# Side-chain replacements in an antibody Fv against an Arm DNA-binding domain-containing protein

Target, an Arm DNA-binding domain-containing protein from *Robertkochia sediminum*: MSTSKNLYINFWIAKAKSRNGQCPIYARITIAGKRAEVSTQLAVEPSKWTSKSGRVNGRSEKARVLNKLLWQIEARIYECHEALRYEGKFITASSLKSRYLGKDDHTHTLRSIFKYHETKMKGVLAHGTL

Starting Fv, numbered sequentially along each chain: VH: QVQLPESGPRLVKPSETLSLTCSVSGESSKSSSYQFTWIRQHPGKGLEWIGNIISSGRANYSPSLKTRLTISIDTSKNQFYLRLNSATAADTAVYYCARNEVVIGRNIYIVFDFEVWGQGTTVTVSS VL: DIVMTQSPLSLPVTPGEPASISCRSSQSDGKSPYSLALDWYLQKPGQSPQLLIYLVRFPASGVPDRFSGSGSGTYFTLKISRVEAEDVGVYYCMQETPRLYTFGQGTKVEIK

The two are predicted to dock like this:
Amino acid sequence: MSTSKNLYINFWIAKAKSRNGQCPIYARITIAGKRAEVSTQLAVEPSKWTSKSGRVNGRSEKARVLNKLLWQIEARIYECHEALRYEGKFITASSLKSRYLGKDDHTHTLRSIFKYHETKMKGVLAHGTL
Amino acid sequence: QVQLPESGPRLVKPSETLSLTCSVSGESSKSSSYQFTWIRQHPGKGLEWIGNIISSGRANYSPSLKTRLTISIDTSKNQFYLRLNSATAADTAVYYCARNEVVIGRNIYIVFDFEVWGQGTTVTVSS
Amino acid sequence: DIVMTQSPLSLPVTPGEPASISCRSSQSDGKSPYSLALDWYLQKPGQSPQLLIYLVRFPASGVPDRFSGSGSGTYFTLKISRVEAEDVGVYYCMQETPRLYTFGQGTKVEIK
Repeated sequence: MSTSKNLYINFWIAKAKSRNGQCPIYARITIAGKRAEVSTQLAVEPSKWTSKSGRVNGRSEKARVLNKLLWQIEARIYECHEALRYEGKFITASSLKSRYLGKDDHTHTLRSIFKYHETKMKGVLAHGTL
Repeated sequence: QVQLPESGPRLVKPSETLSLTCSVSGESSKSSSYQFTWIRQHPGKGLEWIGNIISSGRANYSPSLKTRLTISIDTSKNQFYLRLNSATAADTAVYYCARNEVVIGRNIYIVFDFEVWGQGTTVTVSS
Repeated sequence: DIVMTQSPLSLPVTPGEPASISCRSSQSDGKSPYSLALDWYLQKPGQSPQLLIYLVRFPASGVPDRFSGSGSGTYFTLKISRVEAEDVGVYYCMQETPRLYTFGQGTKVEIK
């Protein structure tokens, strides 16, 4: 009764890549014990990150927006997994990552969207070097 | 301040089409993507999501209603519409329109709170 | 189609008492990320609904600490640790899928 059996998605922060007090957030895709990682292009202060949940703590609107963006990324990866399964294709963490990235300008799509909501997104976008 | 008054006939006969209009007043920027939603509340019951539409005209419908349901938008009039064909007594409800900002991209869909709700309009379907 | 089933549908309370409302989703895949898109709303008398809890357990801005959400899979709970008179109204759970939203039937909380 599970269409996502063996698919696991977690978020983590890369403290070693901190810039201006913010750490980039990555998605980790795990299938059958093998994993791949994808940049979310989002960043967070480490003091506001909850590693166990892979989410941002606090009641602020910025925290809510960031947590919904992380959920959206998770939902999109899941949808890619379901598309591959429907097509009968072989699914690994690597092939799922490739499908999610789509071999087009995925990395610029988040920045285009955040431009529309600058007042709500100030301080949540990762620096462009990530 | 943005307001979303609902209008349309308060009484609809069975088998006829229920038609409602939601007007957007107090203009906010149309350059943002907005999602407009119809929600109804049956007598003594809870809220039921009916469907939504974004400014580009793309709509989503509740599976239970989609065979009878059309939601459309006229951006030049700042109005969006509900048409529910073949009305029955089960369609008697208070109908609300609501709006929220959305950001839609290739791999992202951000939905903010429903920021504005209409006051609701009661539609009765009876013979 | 997803059906959200709330229990109880009517909940008379005394101020100061705890309250608990459950919500069950008919979604066949309780492990999908859409099972996490479970929100709680309160509609106070004469008002539009307001968001209390999003993504199962995170409080929205301005929501008092007495409100908490929990759950996993297809079963979710909203708890009020000490009900206050201002908490009366109808509580709805709502679950998002890729294209649509589904409300529970609502739980009317009122002072007995």

All structures and binding outcomes described here were computed, and none was measured.

## Mutant 1: VH I104V/Y109F/F112L and VL L55T

VH I104V/Y109F/F112L in CDR-H3, with VL L55T in CDR-L2, was predicted to destabilize the complex severely. In the starting design, VH F112 lay against target V65 and H117, and VL L55 against target N67 and W71, while the other two residues made little contact. Shrinking these hydrophobic side chains may have loosened the packing, but the mutant could not be placed reliably, and no single replacement could be blamed. The starting design remained the reference, the best design so far.

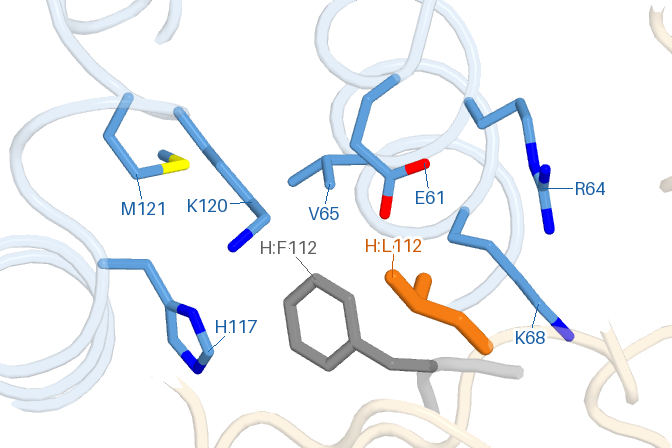
VH F112L near target V65 and H117, with the old side chain gray, the new one orange and target residues blue. Throughout, dashed lines are the polar contacts of just the one model drawn; the text counts only contacts that most of the models share.

## Mutant 2: VH F112L and VL P33N/Y34R/R99L

With VH F112L and VL P33N/Y34R/R99L, the modelled interface improved. The Fv shifted, and VH L112 met target K68 in place of V65 and H117. In CDR-L1, VL P33 and Y34 had rested on the target helix between W71 and E79. Now VL N33 hydrogen-bonded to the backbone of target K5 and L7 and touched Y8, while VL R34 held target Y78 through packing and a backbone hydrogen bond. VL position 99 made no lasting contact in either form.

An asparagine amide can donate hydrogen bonds that proline cannot, which may have helped, although the gain belonged to the set. All four replacements entered the new reference.

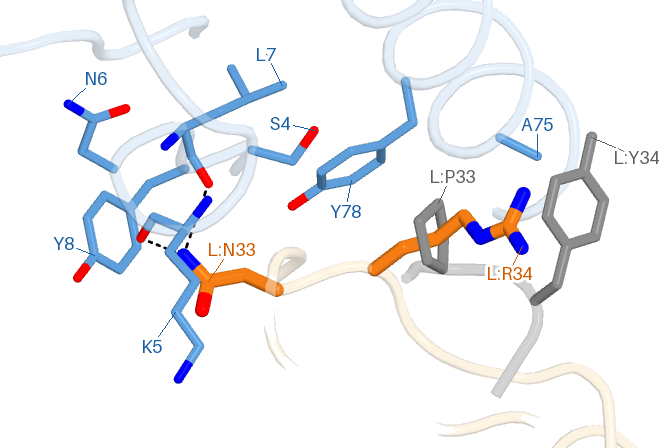
VL P33N/Y34R with target K5, L7, Y8 and Y78.

## Mutant 3: VL A37F

VL A37F, in CDR-L1, produced a large predicted loss and was discarded. The alanine had sat against target W71. Phenylalanine reached target K68 as well, but the Fv shifted, VL E96 left target W71, and VH E101 approached the similarly charged target E61. The ring probably needed more room than this site offered.

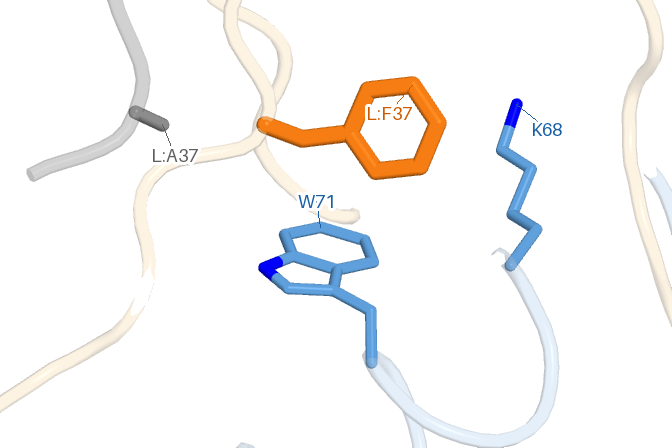
VL A37F beside target K68 and W71.

## Mutant 4: VH Y34W/N107K and VL R34V/L55K

Predicted affinity was far lower for VH Y34W/N107K with VL R34V/L55K, and the reference stood. VH Y34 had lacked a stable contact, but VH N107 had bonded to the backbone of target L101, VL R34 had engaged target Y78, and VL L55 had covered target N67, K68 and W71. A lysine beside target K68 could have been repelled, although no dependable structure emerged to support this or separate the replacements.

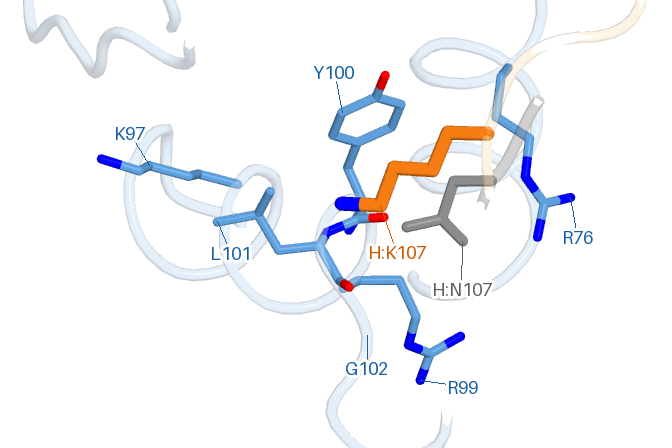
VH N107K with target R76, K97 and L101.

## Mutant 5: VH R106I

VH R106I left predicted affinity essentially unchanged and was not adopted. This CDR-H3 arginine had formed a salt bridge with target D105, whereas isoleucine found no steady partner. The bridge apparently contributed little, as is common when water competes for charged groups.

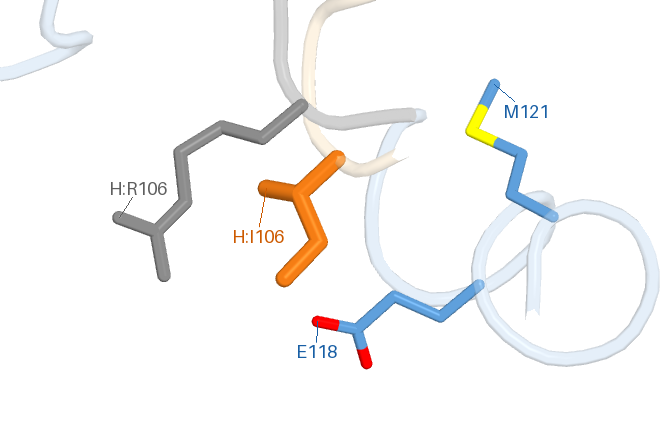
VH R106I with target E118 and M121.

## Mutant 6: VL A37M

The VL A37M mutant was predicted to bind much more weakly, so alanine was retained. Like phenylalanine, methionine touched target K68 in addition to W71, while VL E96 lost its contact with that tryptophan. The backbone hydrogen bond between VL R34 and target Y78 also disappeared. That a flexible side chain fared like a rigid ring suggested size as the difficulty.

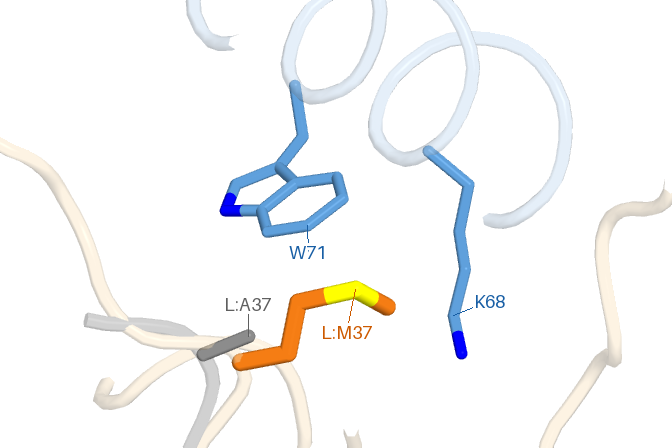
VL A37M beside target K68 and W71.

## Mutant 7: VH G105Y/R106F and VL S35N/A37L

The modelled interface deteriorated sharply with VH G105Y/R106F and VL S35N/A37L, and none was kept. VH Y105 gained a hydrophobic patch on target L42, V65, L66 and L69, VH F106 gave up the bridge to target D105, and VL N35 preserved a backbone bond to target W71. VL L37 still met that tryptophan, but VL E96 again lost it. Crowding at VL position 37 was thus a plausible cause, though not isolated here.

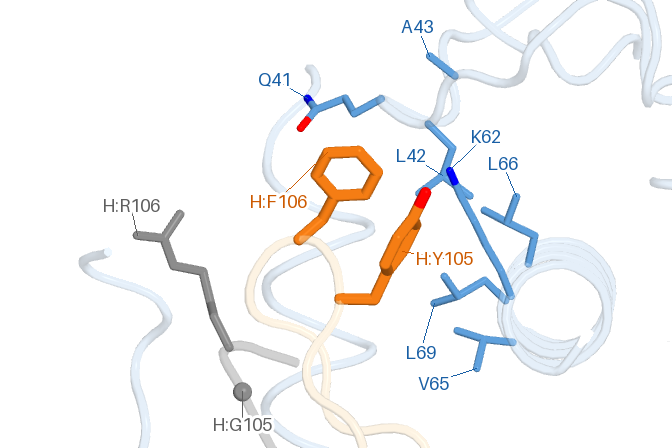
VH G105Y/R106F with target Q41, L42, V65, L66 and L69.

## Mutant 8: VH V111E

VH V111E, in CDR-H3, was predicted to destabilize the complex and was set aside. Valine had only grazed target K68 and Q72. Glutamate made a backbone hydrogen bond with target K68 and a salt bridge with target K120, but the Fv sat in a different orientation. The added bonds did not explain the loss, which may have come from the rearrangement.

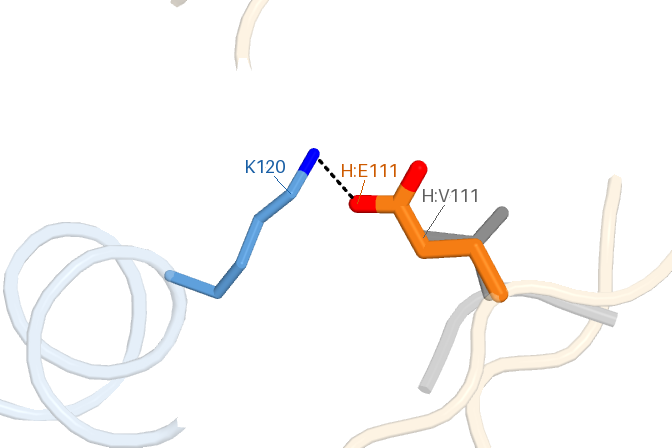
VH V111E with target K120.

## Mutant 9: VL Y54N

The framework replacement VL Y54N lowered predicted affinity, leaving the reference in place. Tyrosine had leaned on target R64 and hydrogen-bonded to N67. Asparagine touched and bonded to target R64 alone, and VH E101 lost its salt bridge to target K120. The shorter side chain seemed unable to span both helical residues.

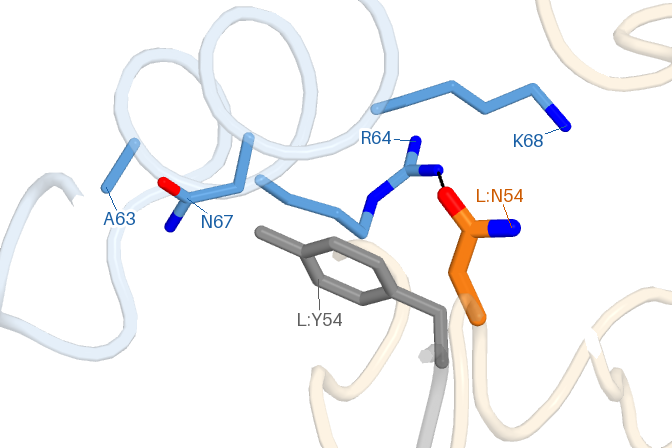
VL Y54N near target R64, N67 and K68.

## Mutant 10: VL N33W

A predicted loss followed VL N33W, and asparagine stayed. Its hydrogen bonds to the backbone of target K5 and L7 vanished, along with its packing against Y8, and tryptophan established nothing in return. Neighbouring VL R34 also lost its bond to target Y78. A compact amide appeared to suit this stretch of backbone better than a bulky ring.

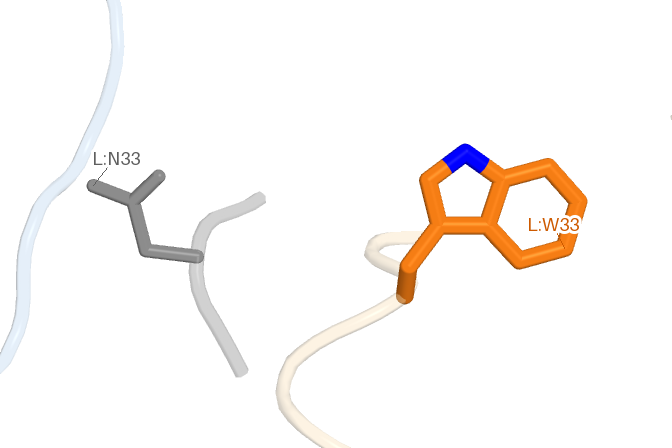
The VL N33W site, with no target residue near enough to be drawn.

## Mutant 11: VH I110A

With VH I110A in CDR-H3, the Fv was predicted to bind more tightly, and it became the reference. Isoleucine had contacted target L69 and Q72, while alanine settled against K68 and L69. As the Fv shifted, VH S55 gained a hydrogen bond to target H117 and VH V103 reached target V65. The smaller side chain may have allowed a better fit against the helix, enough to offset VH E101 losing its bridge to target K120 and nearing target E61.

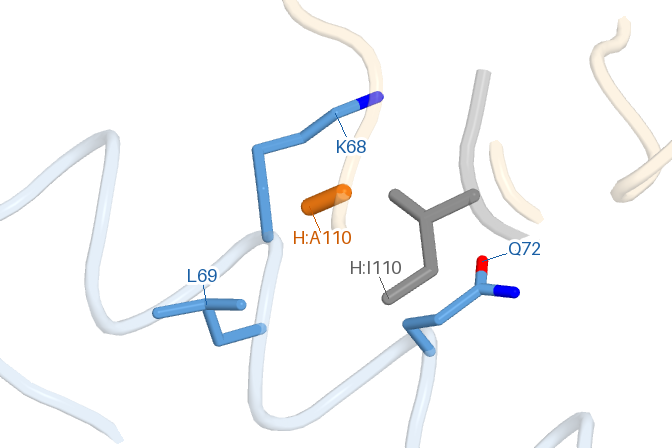
VH I110A with target K68, L69 and Q72.

## Mutant 12: VH G26V/S33T/Y109D and VL Y54H

Combining VH G26V/S33T/Y109D with VL Y54H caused the modelled interface to deteriorate, and the set was dropped. The two CDR-H1 positions had little or no contact before or after. VH D109 lost the tyrosine's packing against target L110. VL H54 still touched target R64, but lacked the hydrogen bonds to N67 and the R64 backbone. This echoed VL Y54N, although removing either tyrosine could have contributed.

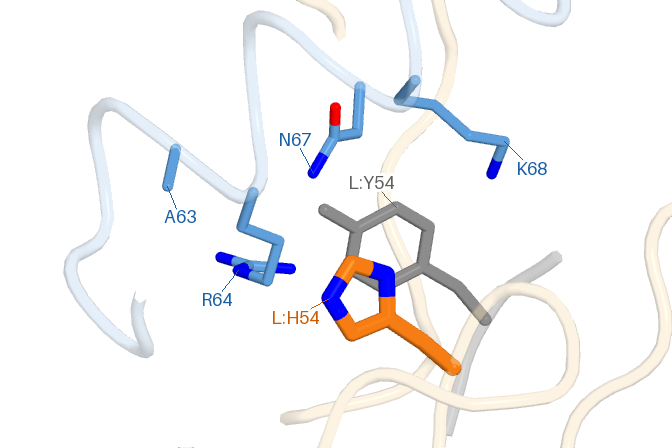
VL Y54H near target R64, N67 and K68.

## Mutant 13: VH S33A

VH S33A made no appreciable difference to predicted affinity and was not carried forward. The CDR-H1 serine had brushed target F114, H117 and E118. Alanine packed against target F114, while VH S55 lost a hydrogen bond to target H117. Small gains and losses presumably cancelled.

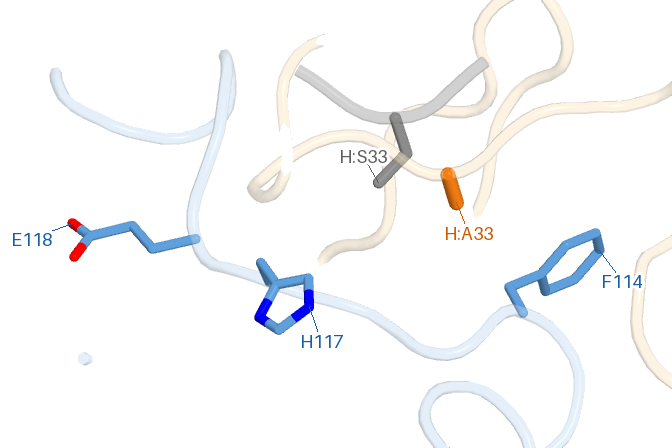
VH S33A with target F114, H117 and E118.

## Mutant 14: VL T97F

The VL T97F mutant was predicted to bind about as tightly as the reference, which was kept. This CDR-L3 threonine had scarcely reached target W71, and phenylalanine made no persistent contact. Elsewhere, VH E101 regained its bridge to target K120 and VL P98 left target W71, perhaps an even exchange.

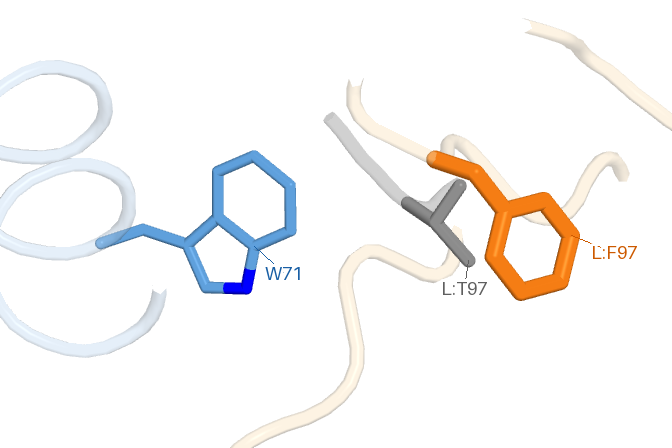
VL T97F with target W71.

## Mutant 15: VL K31W

Predicted affinity held roughly level with VL K31W, so the reference did not change. The CDR-L1 lysine had paired its backbone with that of target S4 and K5. Tryptophan instead lay against target S4, L7, Y78 and H81, and VL G30 lost its bond to target K5. The new packing seemed only to compensate for the lost hydrogen bonds.

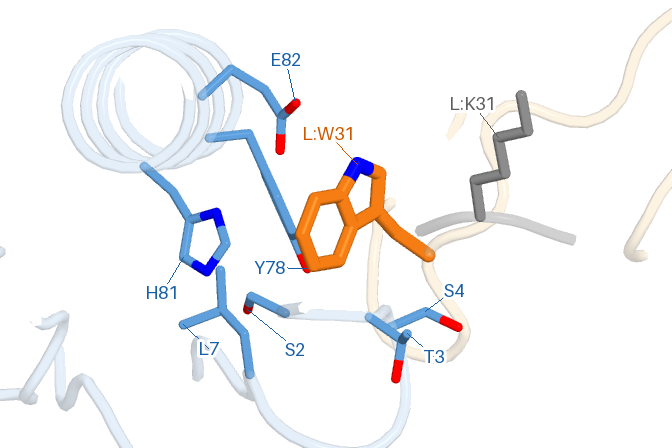
VL K31W with target S4, L7, Y78 and H81.

## The resulting design and what the target favors

Mutant 11 was the best overall. It carried VH I110A/F112L and VL P33N/Y34R/R99L, and was predicted to bind far more tightly than the starting Fv, through a confidently modelled interface.

Final sequence: VH: QVQLPESGPRLVKPSETLSLTCSVSGESSKSSSYQFTWIRQHPGKGLEWIGNIISSGRANYSPSLKTRLTISIDTSKNQFYLRLNSATAADTAVYYCARNEVVIGRNIYAVLDFEVWGQGTTVTVSS VL: DIVMTQSPLSLPVTPGEPASISCRSSQSDGKSNRSLALDWYLQKPGQSPQLLIYLVRFPASGVPDRFSGSGSGTYFTLKISRVEAEDVGVYYCMQETPLLYTFGQGTKVEIK

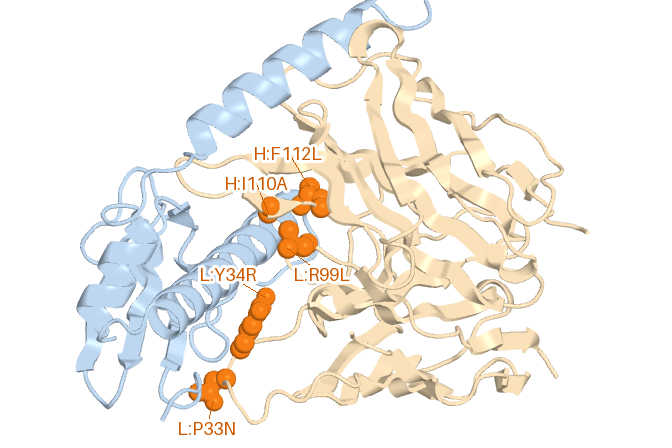
The whole final complex, with the target pale blue, the Fv pale orange and side chains that differ from the start as orange spheres.

The predictions favored a binder fitted closely along the target helix from R64 to Y78. In CDR-H3, this meant a small residue at VH 110, with nonpolar VH V103, I108 and L112 along the helix and acidic VH D113 paired with target R64. Around target W71, it meant alanine at VL 37, accompanied by VL L55, E96 and P98. Tyrosine was preferred at VL 54, spanning target R64 and N67, and asparagine at VL 33, bonding to the backbone of target K5 and L7.

The predictions disfavored bulk at VL 37, tryptophan at VL 33, shorter side chains at VL 54 and glutamate at VH 111. Extra packing or an added salt bridge did not by itself bring a predicted gain, so each new contact had to be weighed against those it displaced.